User: What is the target?

Expert: It is guanylate kinase from Candidatus Saccharibacteria, an enzyme that phosphorylates GMP to GDP. The site is a largely nonpolar patch of helices, loops and strands.

User: Here are the sequences.

Target: MGRIVTLSGPRGIGKTTVIEKLRDDHGIMPIVPFATRPPRSGERDGIDYHFVSKSEFGELAASTPMFDVLETPSGIYGTPLKVLEQALDEGDDRTFNVATHTALQLREQLRARGAGFVRTTLLLPAAWSDIAIQMRQHGVPEDEIAARLAVEPTDLSLMPQFDQVVINRIGQLDRTVTDIVEYLGR

Starting minibinder: SREEELERTEREFKERIFRALKAIFEAARKYSGLPPGELLEIILALYPVLMAIVEEYLAWKKENQ

Predicted starting complex, target first:
């Protein structure tokens, strides 16, 4: 039986990097959501998102239950619930990058499949300031970094409800990935 | 039983984690009117308390799985 490993955590924790390492080193493929915006530089259709028109997304959403639909000024995002259910049926483990509350919603919605088919993982920094590193590298002013970091802790209130918590330490990506893989019993 | 002891210990860790998170959340709410740098300093002071509990919990969990 396949499992869905959700990956949640504050912005700047490195969720994408962890997902790529799980894919490249362990063959654990990500769930690919749908998006109605054009691909950005470096994004690939069918890998990062299924890039579709708003009309195509509307038809999809009308024909099947959707999970995690998000409308933004740049486009609409979402994943059909059946895509998640099919991943479980096909026997392959999959990663899914989602917000903390969304991870818990998915576990509840797929609860009928039995305990352990959705494994919720929360990534935490060893120090809260570590998550600022990417913002500094991109030239974000320090007062803006401080503002963003000051609001991120409220998402952690759900931590006791997560199946796994992993500290993603700077320079220790292999350890983080190993911890997730070992939790899966691989 | 051993299983009952492990469940109690895990619940106690989660309660300690919840209380530390509540302190961080309440500080963020109470001091939301401060300049972001000053609010961040309060959060940076509280996060190590949370992390110490989390590290203890993860060590306990690894030893008992």
């Amino acid at each position: 039986m396949g499992r869905i490993v959700t990956l949640s955590g504050p912005r700047g924790i490195g969720k994408t990097t962890v997902i790529e390492k799980l894919r490249d080193d362990h063959g654990i493929m990500p769930i690919v959501p749908f998006a109605t915006r054009p691909p950005r530089s470096g994004e690939r259709d069918g890998i990062d998102y299924h890039f579709v028109s708003k009309s195509e997304f509307g038809e999809l959403a009308a024909s099947t239950p959707m999970f995690d639909v998000l409308e933004t000024p740049s486009g609409i995002y979402g994943t059909p619930l059946k895509v998640l259910e099919q991943a479980l049926d096909e026997g392959d483990d999959r990663t899914f990058n989602v917000a903390t509350h969304t991870a818990l919603q998915l576990r509840e919605q797929l609860r009928a499949r039995g305990a352990g088919f959705v494994r919720t993982t929360l990534l935490l920094p060893a120090a809260w300031s570590d998550i600022a590193i990417q913002m500094r590298q991109h030239g974000v002013p320090e007062d803006e970094i401080a503002a963003r970091l000051a609001v991120e802790p409220t998402d952690l209130s759900l931590m006791p409800q997560f199946d796994q918590v992993v500290i993603n330490r700077i320079g220790q990506l292999d350890r983080t990935v190993t911890d997730i893989v070992e939790y899966l019993g691989r | 039983s051993r299983e009952e002891e492990l469940e109690r210990t895990e619940r106690e860790f989660k309660e300690r984690i919840f209380r530390a998170l509540k302190a961080i959340f309440e500080a963020a709410r109470k001091y939301s009117g401060l300049p972001p740098g000053e609010l961040l300093e309060i959060i940076l002071a509280l996060y190590p308390v949370l992390m110490a509990i989390v590290e203890e919990y993860l060590a306990w969990k690894k030893e008992n799985q």

How should I read the results?

Expert: All structures and binding effects here are computed, not measured. Each round is compared with the parent, the best design so far. Residues numbered up to 65 are the binder's, and higher ones are the target's.

User: What does tyrosine 47 to leucine do in helix 2?

Expert: It underperforms badly in silico, leaving no reliable pose. Tyr47 hydrogen-bonds to the backbone of the target's Pro125 and rests against Pro125, Ala127 and Trp128. Leucine lacks both hydroxyl and ring, and either could matter.

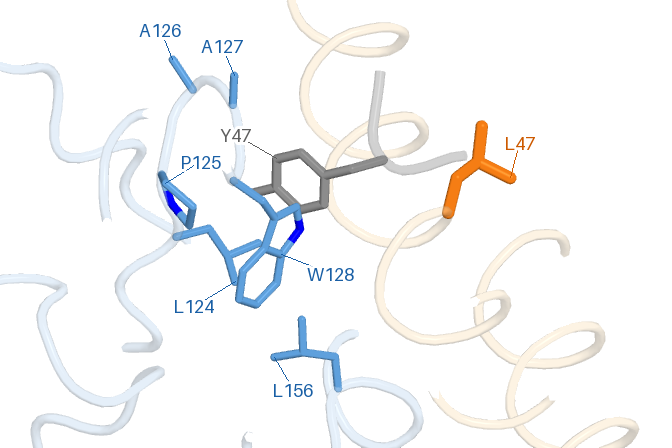
Tyrosine 47 to leucine near Pro125, Ala127 and Trp128, with the old side chain gray, the new one orange and target residues blue. Only one of the repeated predictions is pictured each time, with dashes for its possible hydrogen bonds; the description keeps to bonds found in a majority of the models.

User: And leucine 58 to alanine, further along that helix?

Expert: A much weaker binder is expected. Leu58 covers the target's strand residues Val165 and Ile167. The variant has no dependable placement, perhaps because alanine is too short to bury them.

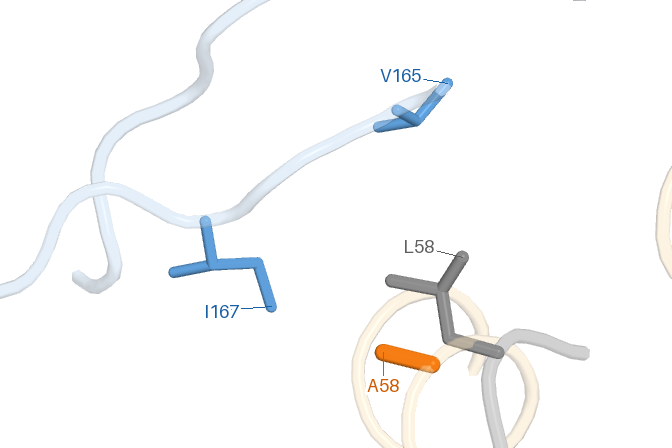
Leucine 58 to alanine beside the target's Val165 and Ile167.

User: What about leucine 39 to valine with valine 54 to isoleucine, both in helix 2?

Expert: The pair ties with the parent in silico and is not kept. Val39 retains the contact with Ala150, and Ile54 reaches Met159, which valine only grazes. Meanwhile Leu50 loses Met159 and Met51 loses Leu124, so packing seems merely redistributed.

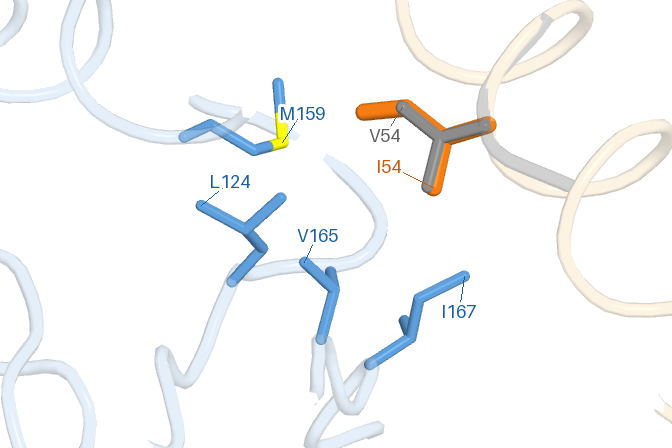
Valine 54 to isoleucine among the target's Leu124, Met159, Val165 and Ile167.

User: And leucine 39 to proline?

Expert: This swap falls far below the parent in silico, with no trustworthy pose. Leucine and valine both fit against Ala150, whereas proline lacks a backbone NH and may distort helix 2.

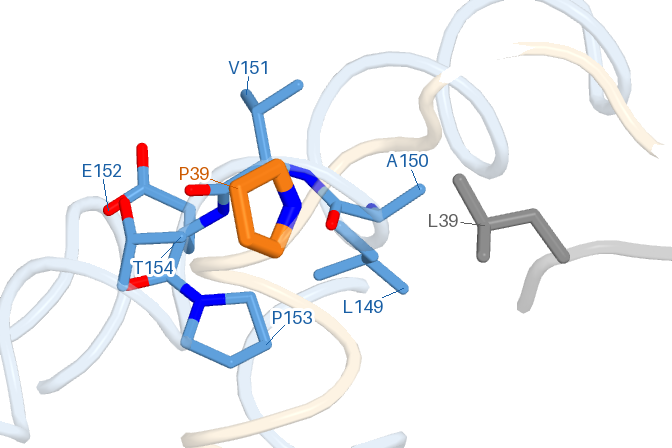
Leucine 39 to proline, overlaid on the parent's pose near the target's Leu149 through Thr154.

User: In helix 1, how does isoleucine 17 to arginine fare?

Expert: Predicted binding is far weaker, and no clear pose emerges. Ile17 lies against the target's Met159, a nonpolar neighbor that probably accommodates a charge poorly.

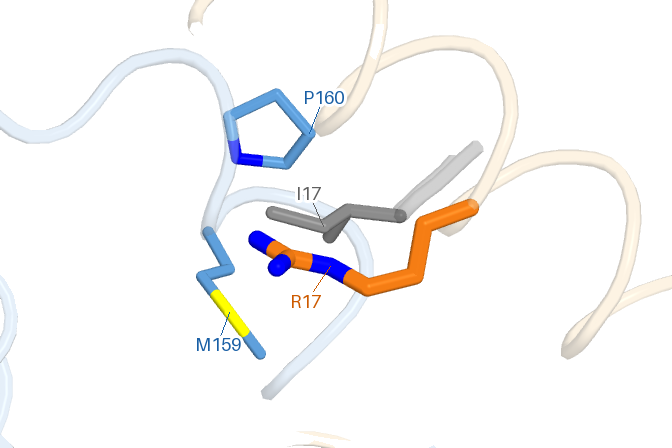
Isoleucine 17 to arginine, overlaid on the parent's pose near the target's Met159 and Pro160.

User: What if helix 2 takes leucine 44 to tyrosine and tyrosine 47 to methionine?

Expert: Together they underperform severely in silico, and placement becomes uncertain. Leu44 sits against Trp128 and Ser129, where tyrosine may be bulky, while methionine cannot supply Tyr47's hydrogen bond to Pro125. The two effects cannot be separated.

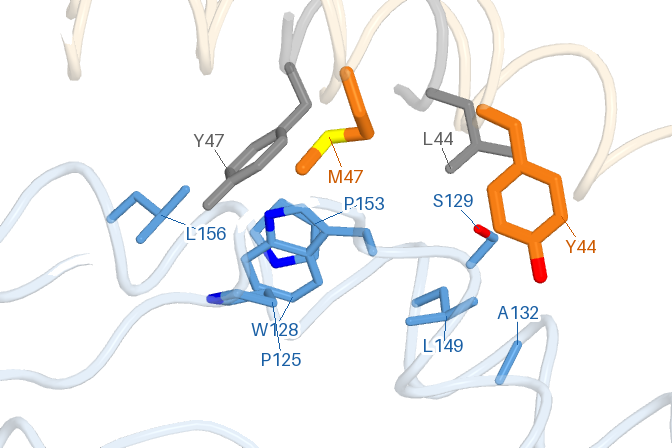
Leucine 44 to tyrosine and tyrosine 47 to methionine around the target's Pro125, Trp128 and Ser129.

User: And isoleucine 17 to alanine with phenylalanine 25 to tyrosine, in helix 1?

Expert: That design is expected to be a far weaker binder and has no credible pose. Alanine shortens the side chain covering Met159, and tyrosine adds a hydroxyl to the ring touching Thr154. Either could be responsible.

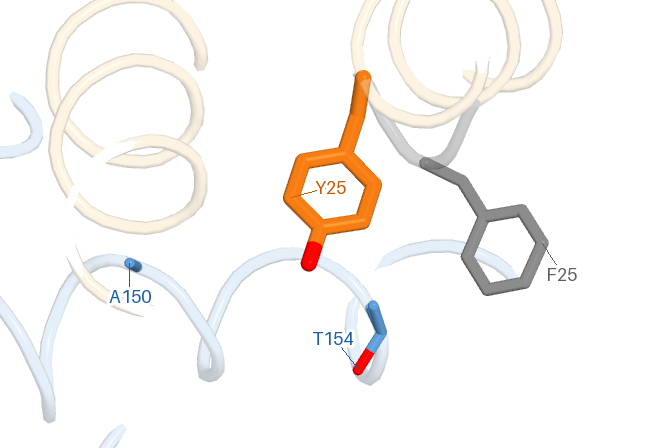
Phenylalanine 25 to tyrosine, overlaid on the parent's pose near the target's Ala150 and Thr154.

User: On the same helix, what about leucine 21 to tryptophan with alanine 28 to leucine?

Expert: Predicted binding is about unchanged, so the starting design remains the parent. Leu21 touches Leu156, Ser157, Met159 and Pro160. Tryptophan keeps Leu156 and Ser157 and hydrogen-bonds to Asp155, while position 28 only brushes Ala150 either way. Gains elsewhere, including Ile17 on Pro160 and Phe18 on Ser157, may be offset as Phe25 leaves Thr154 and Leu50 leaves Met159.

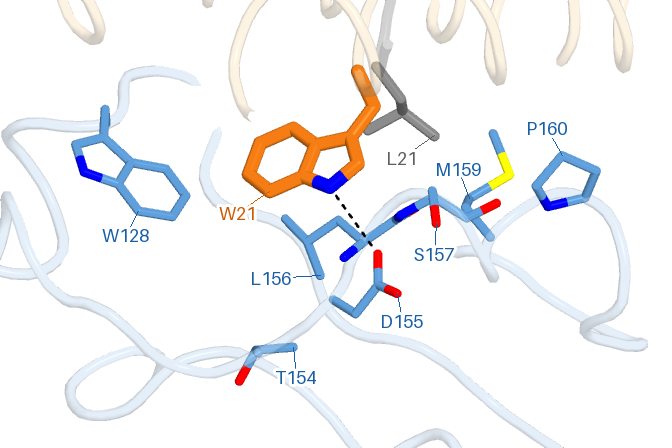
Leucine 21 to tryptophan beside the target's Asp155, Leu156, Ser157, Met159 and Pro160.

User: What does leucine 21 to glycine do?

Expert: It outperforms the parent in silico and replaces it. Glycine gives up leucine's packing, just skimming Leu156 and Ser157. Ile17 gains Pro160, Phe18 gains Ser157 and Tyr47 gains Leu156, while Phe25 loses Thr154 and Leu44 loses Ser129. The helices may settle differently, but several of these shifts also accompany tryptophan, so the contacts do not fully explain the improvement.

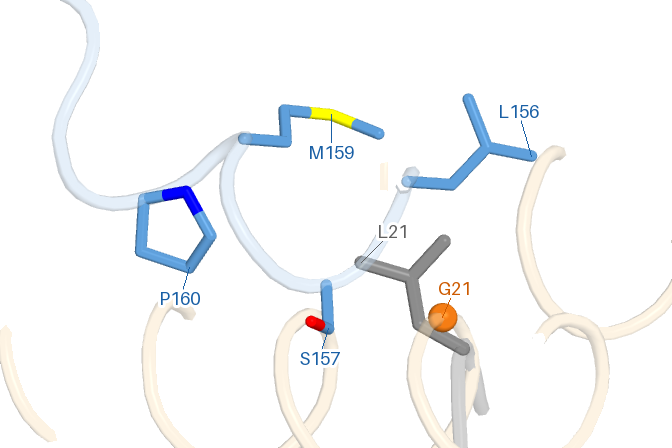
Leucine 21 to glycine facing the target's Leu156, Ser157, Met159 and Pro160.

User: How about proline 36 to tyrosine, at the start of helix 2?

Expert: It performs much like the parent in silico and is dropped. Proline touches Ala147, and tyrosine extends to Ala150 and Val151 too. This edge apparently has room for a ring without rewarding it.

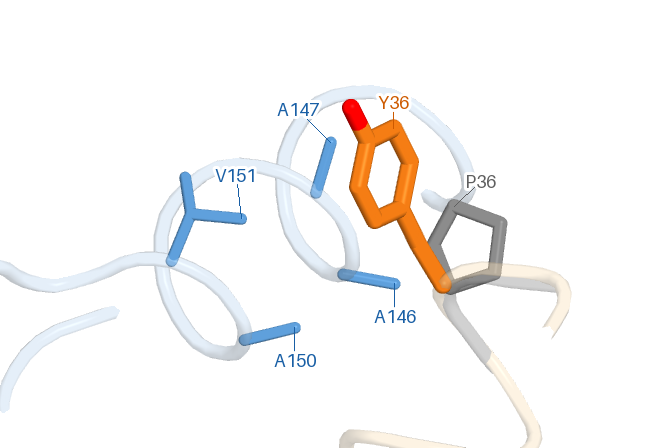
Proline 36 to tyrosine near the target's Ala146, Ala147, Ala150 and Val151.

User: And leucine 40 to lysine, a turn along?

Expert: The expectation is a weaker binder. Lysine still meets Ala146 and Leu149, and Leu44 regains Ser129. The likely cost is placing a charge against nonpolar residues.

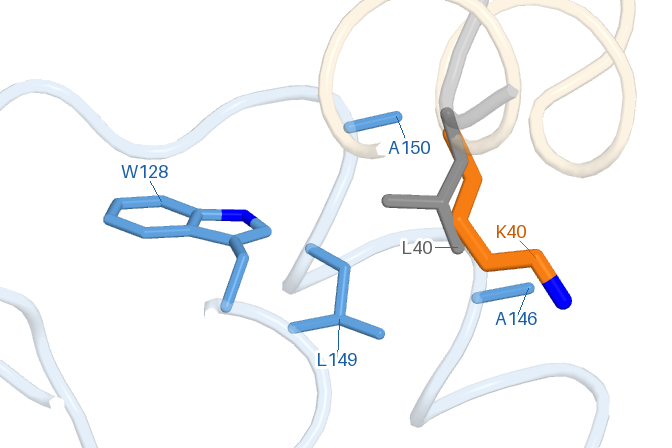
Leucine 40 to lysine near the target's Trp128, Ala146, Leu149 and Ala150.

User: Back in helix 1, what about isoleucine 24 to tyrosine?

Expert: In silico it underperforms by a wide margin. Isoleucine makes only glancing contact with Leu156, whereas tyrosine presses against it. That added contact does not explain the loss, though the ring might crowd the interface.

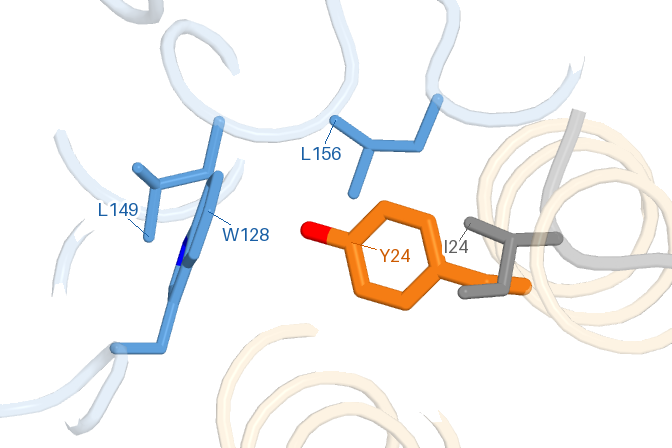
Isoleucine 24 to tyrosine near the target's Trp128, Leu149 and Leu156.

User: And lysine 14 to arginine with phenylalanine 18 to tryptophan, also in helix 1?

Expert: Much weaker binding is predicted. Arg14 keeps lysine's contact with Pro160 and adds a hydrogen bond to its backbone. Trp18 touches Ser157 as phenylalanine does, and Pro36 gains Ala146. These contacts leave the drop unexplained, and neither swap can be singled out.

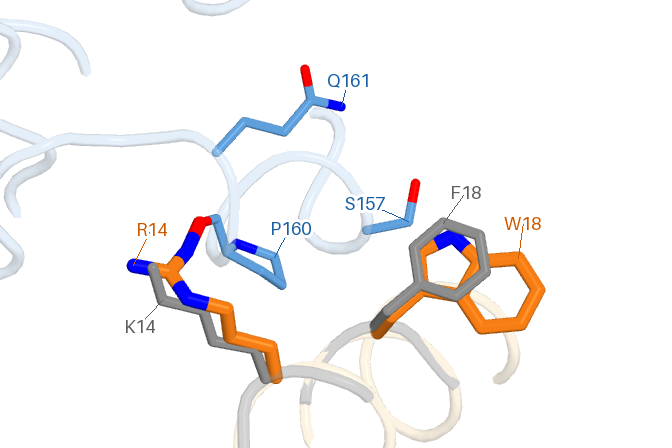
Lysine 14 to arginine and phenylalanine 18 to tryptophan near the target's Ser157, Pro160 and Gln161.

User: What happens with isoleucine 17 to methionine and phenylalanine 25 to glutamate on that helix?

Expert: This design is expected to be a stronger binder and becomes the parent. Met17 keeps Met159 but releases Pro160. Where Phe25 only leans on Asp155, Glu25 lies along Thr154, Asp155 and Ser157, hydrogen-bonding to the backbone of Leu156 and Ser157 and to Ser157's side chain. A carboxylate plausibly suits those backbone NH groups and that hydroxyl.

Lys22 also gains Ser157, Ile24 and Ile43 gain Pro153, and Lys62 no longer sits near the like-charged Arg175. Neither swap is tested alone, so the pair shares the credit.

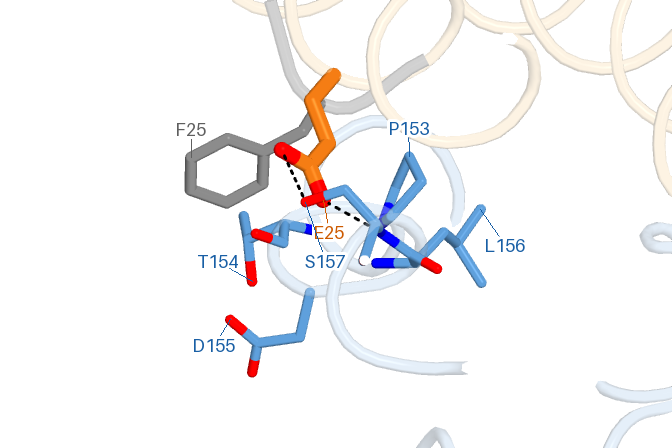
Phenylalanine 25 to glutamate beside the target's Pro153 through Ser157.

User: And methionine 17 to phenylalanine with leucine 44 to tryptophan, one in each helix?

Expert: They underperform the parent in silico. Phe17 adds Pro160 to the Met159 contact, but Trp44 loses leucine's contact with Trp128 and keeps only Ser129. That loss may matter, although the round does not isolate it.

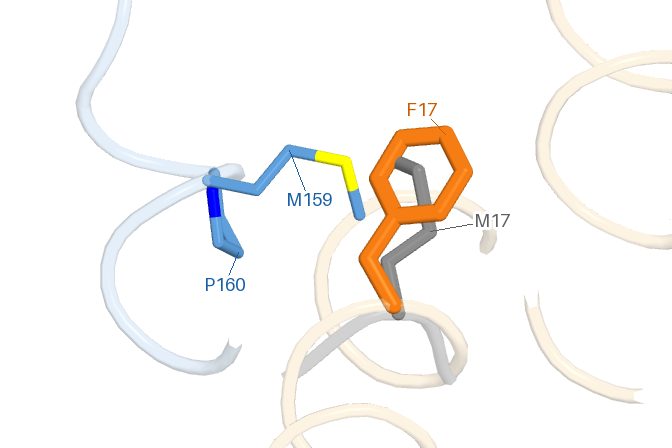
Methionine 17 to phenylalanine beside the target's Met159 and Pro160.

User: Which design is best overall?

Expert: The one carrying leucine 21 to glycine, isoleucine 17 to methionine and phenylalanine 25 to glutamate. It far outperforms the start in silico, with a confidently modelled interface.

Final design: SREEELERTEREFKERMFRAGKAIEEAARKYSGLPPGELLEIILALYPVLMAIVEEYLAWKKENQ

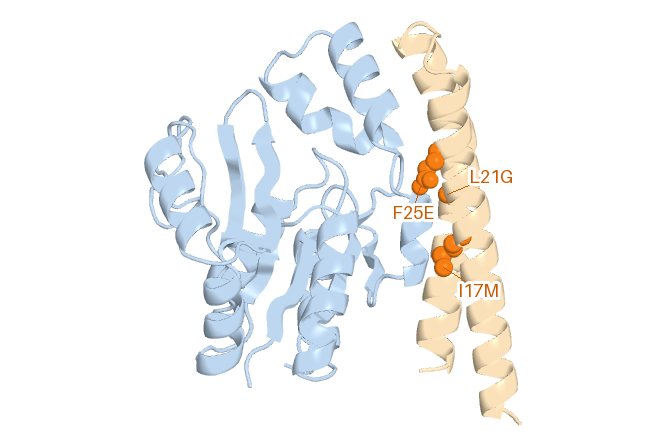
The final complex, with the target pale blue, the binder pale orange and side chains that differ from the start as orange spheres.

User: What does this target want from a binder?

Expert: On helix 2, the predictions favor Tyr47 bonding to the Pro125 backbone beside Trp128, and Leu58 covering Ile167. Nonpolar side chains at 39, 40, 43, 44, 50, 51 and 54 fill out that face, and Glu55 forms a salt bridge with Arg169. On helix 1, they favor glycine at 21, with Met17 against Met159 and Glu25 hydrogen-bonding to Leu156 and Ser157.

They disfavor positive charge at 17 or 40, proline at 39, tyrosine at 24, and losing Tyr47 or Leu58. Aromatics at 44 and larger side chains at 14 and 18 are suspect too, though tested only in pairs. Extra contact alone does not reliably improve predicted binding.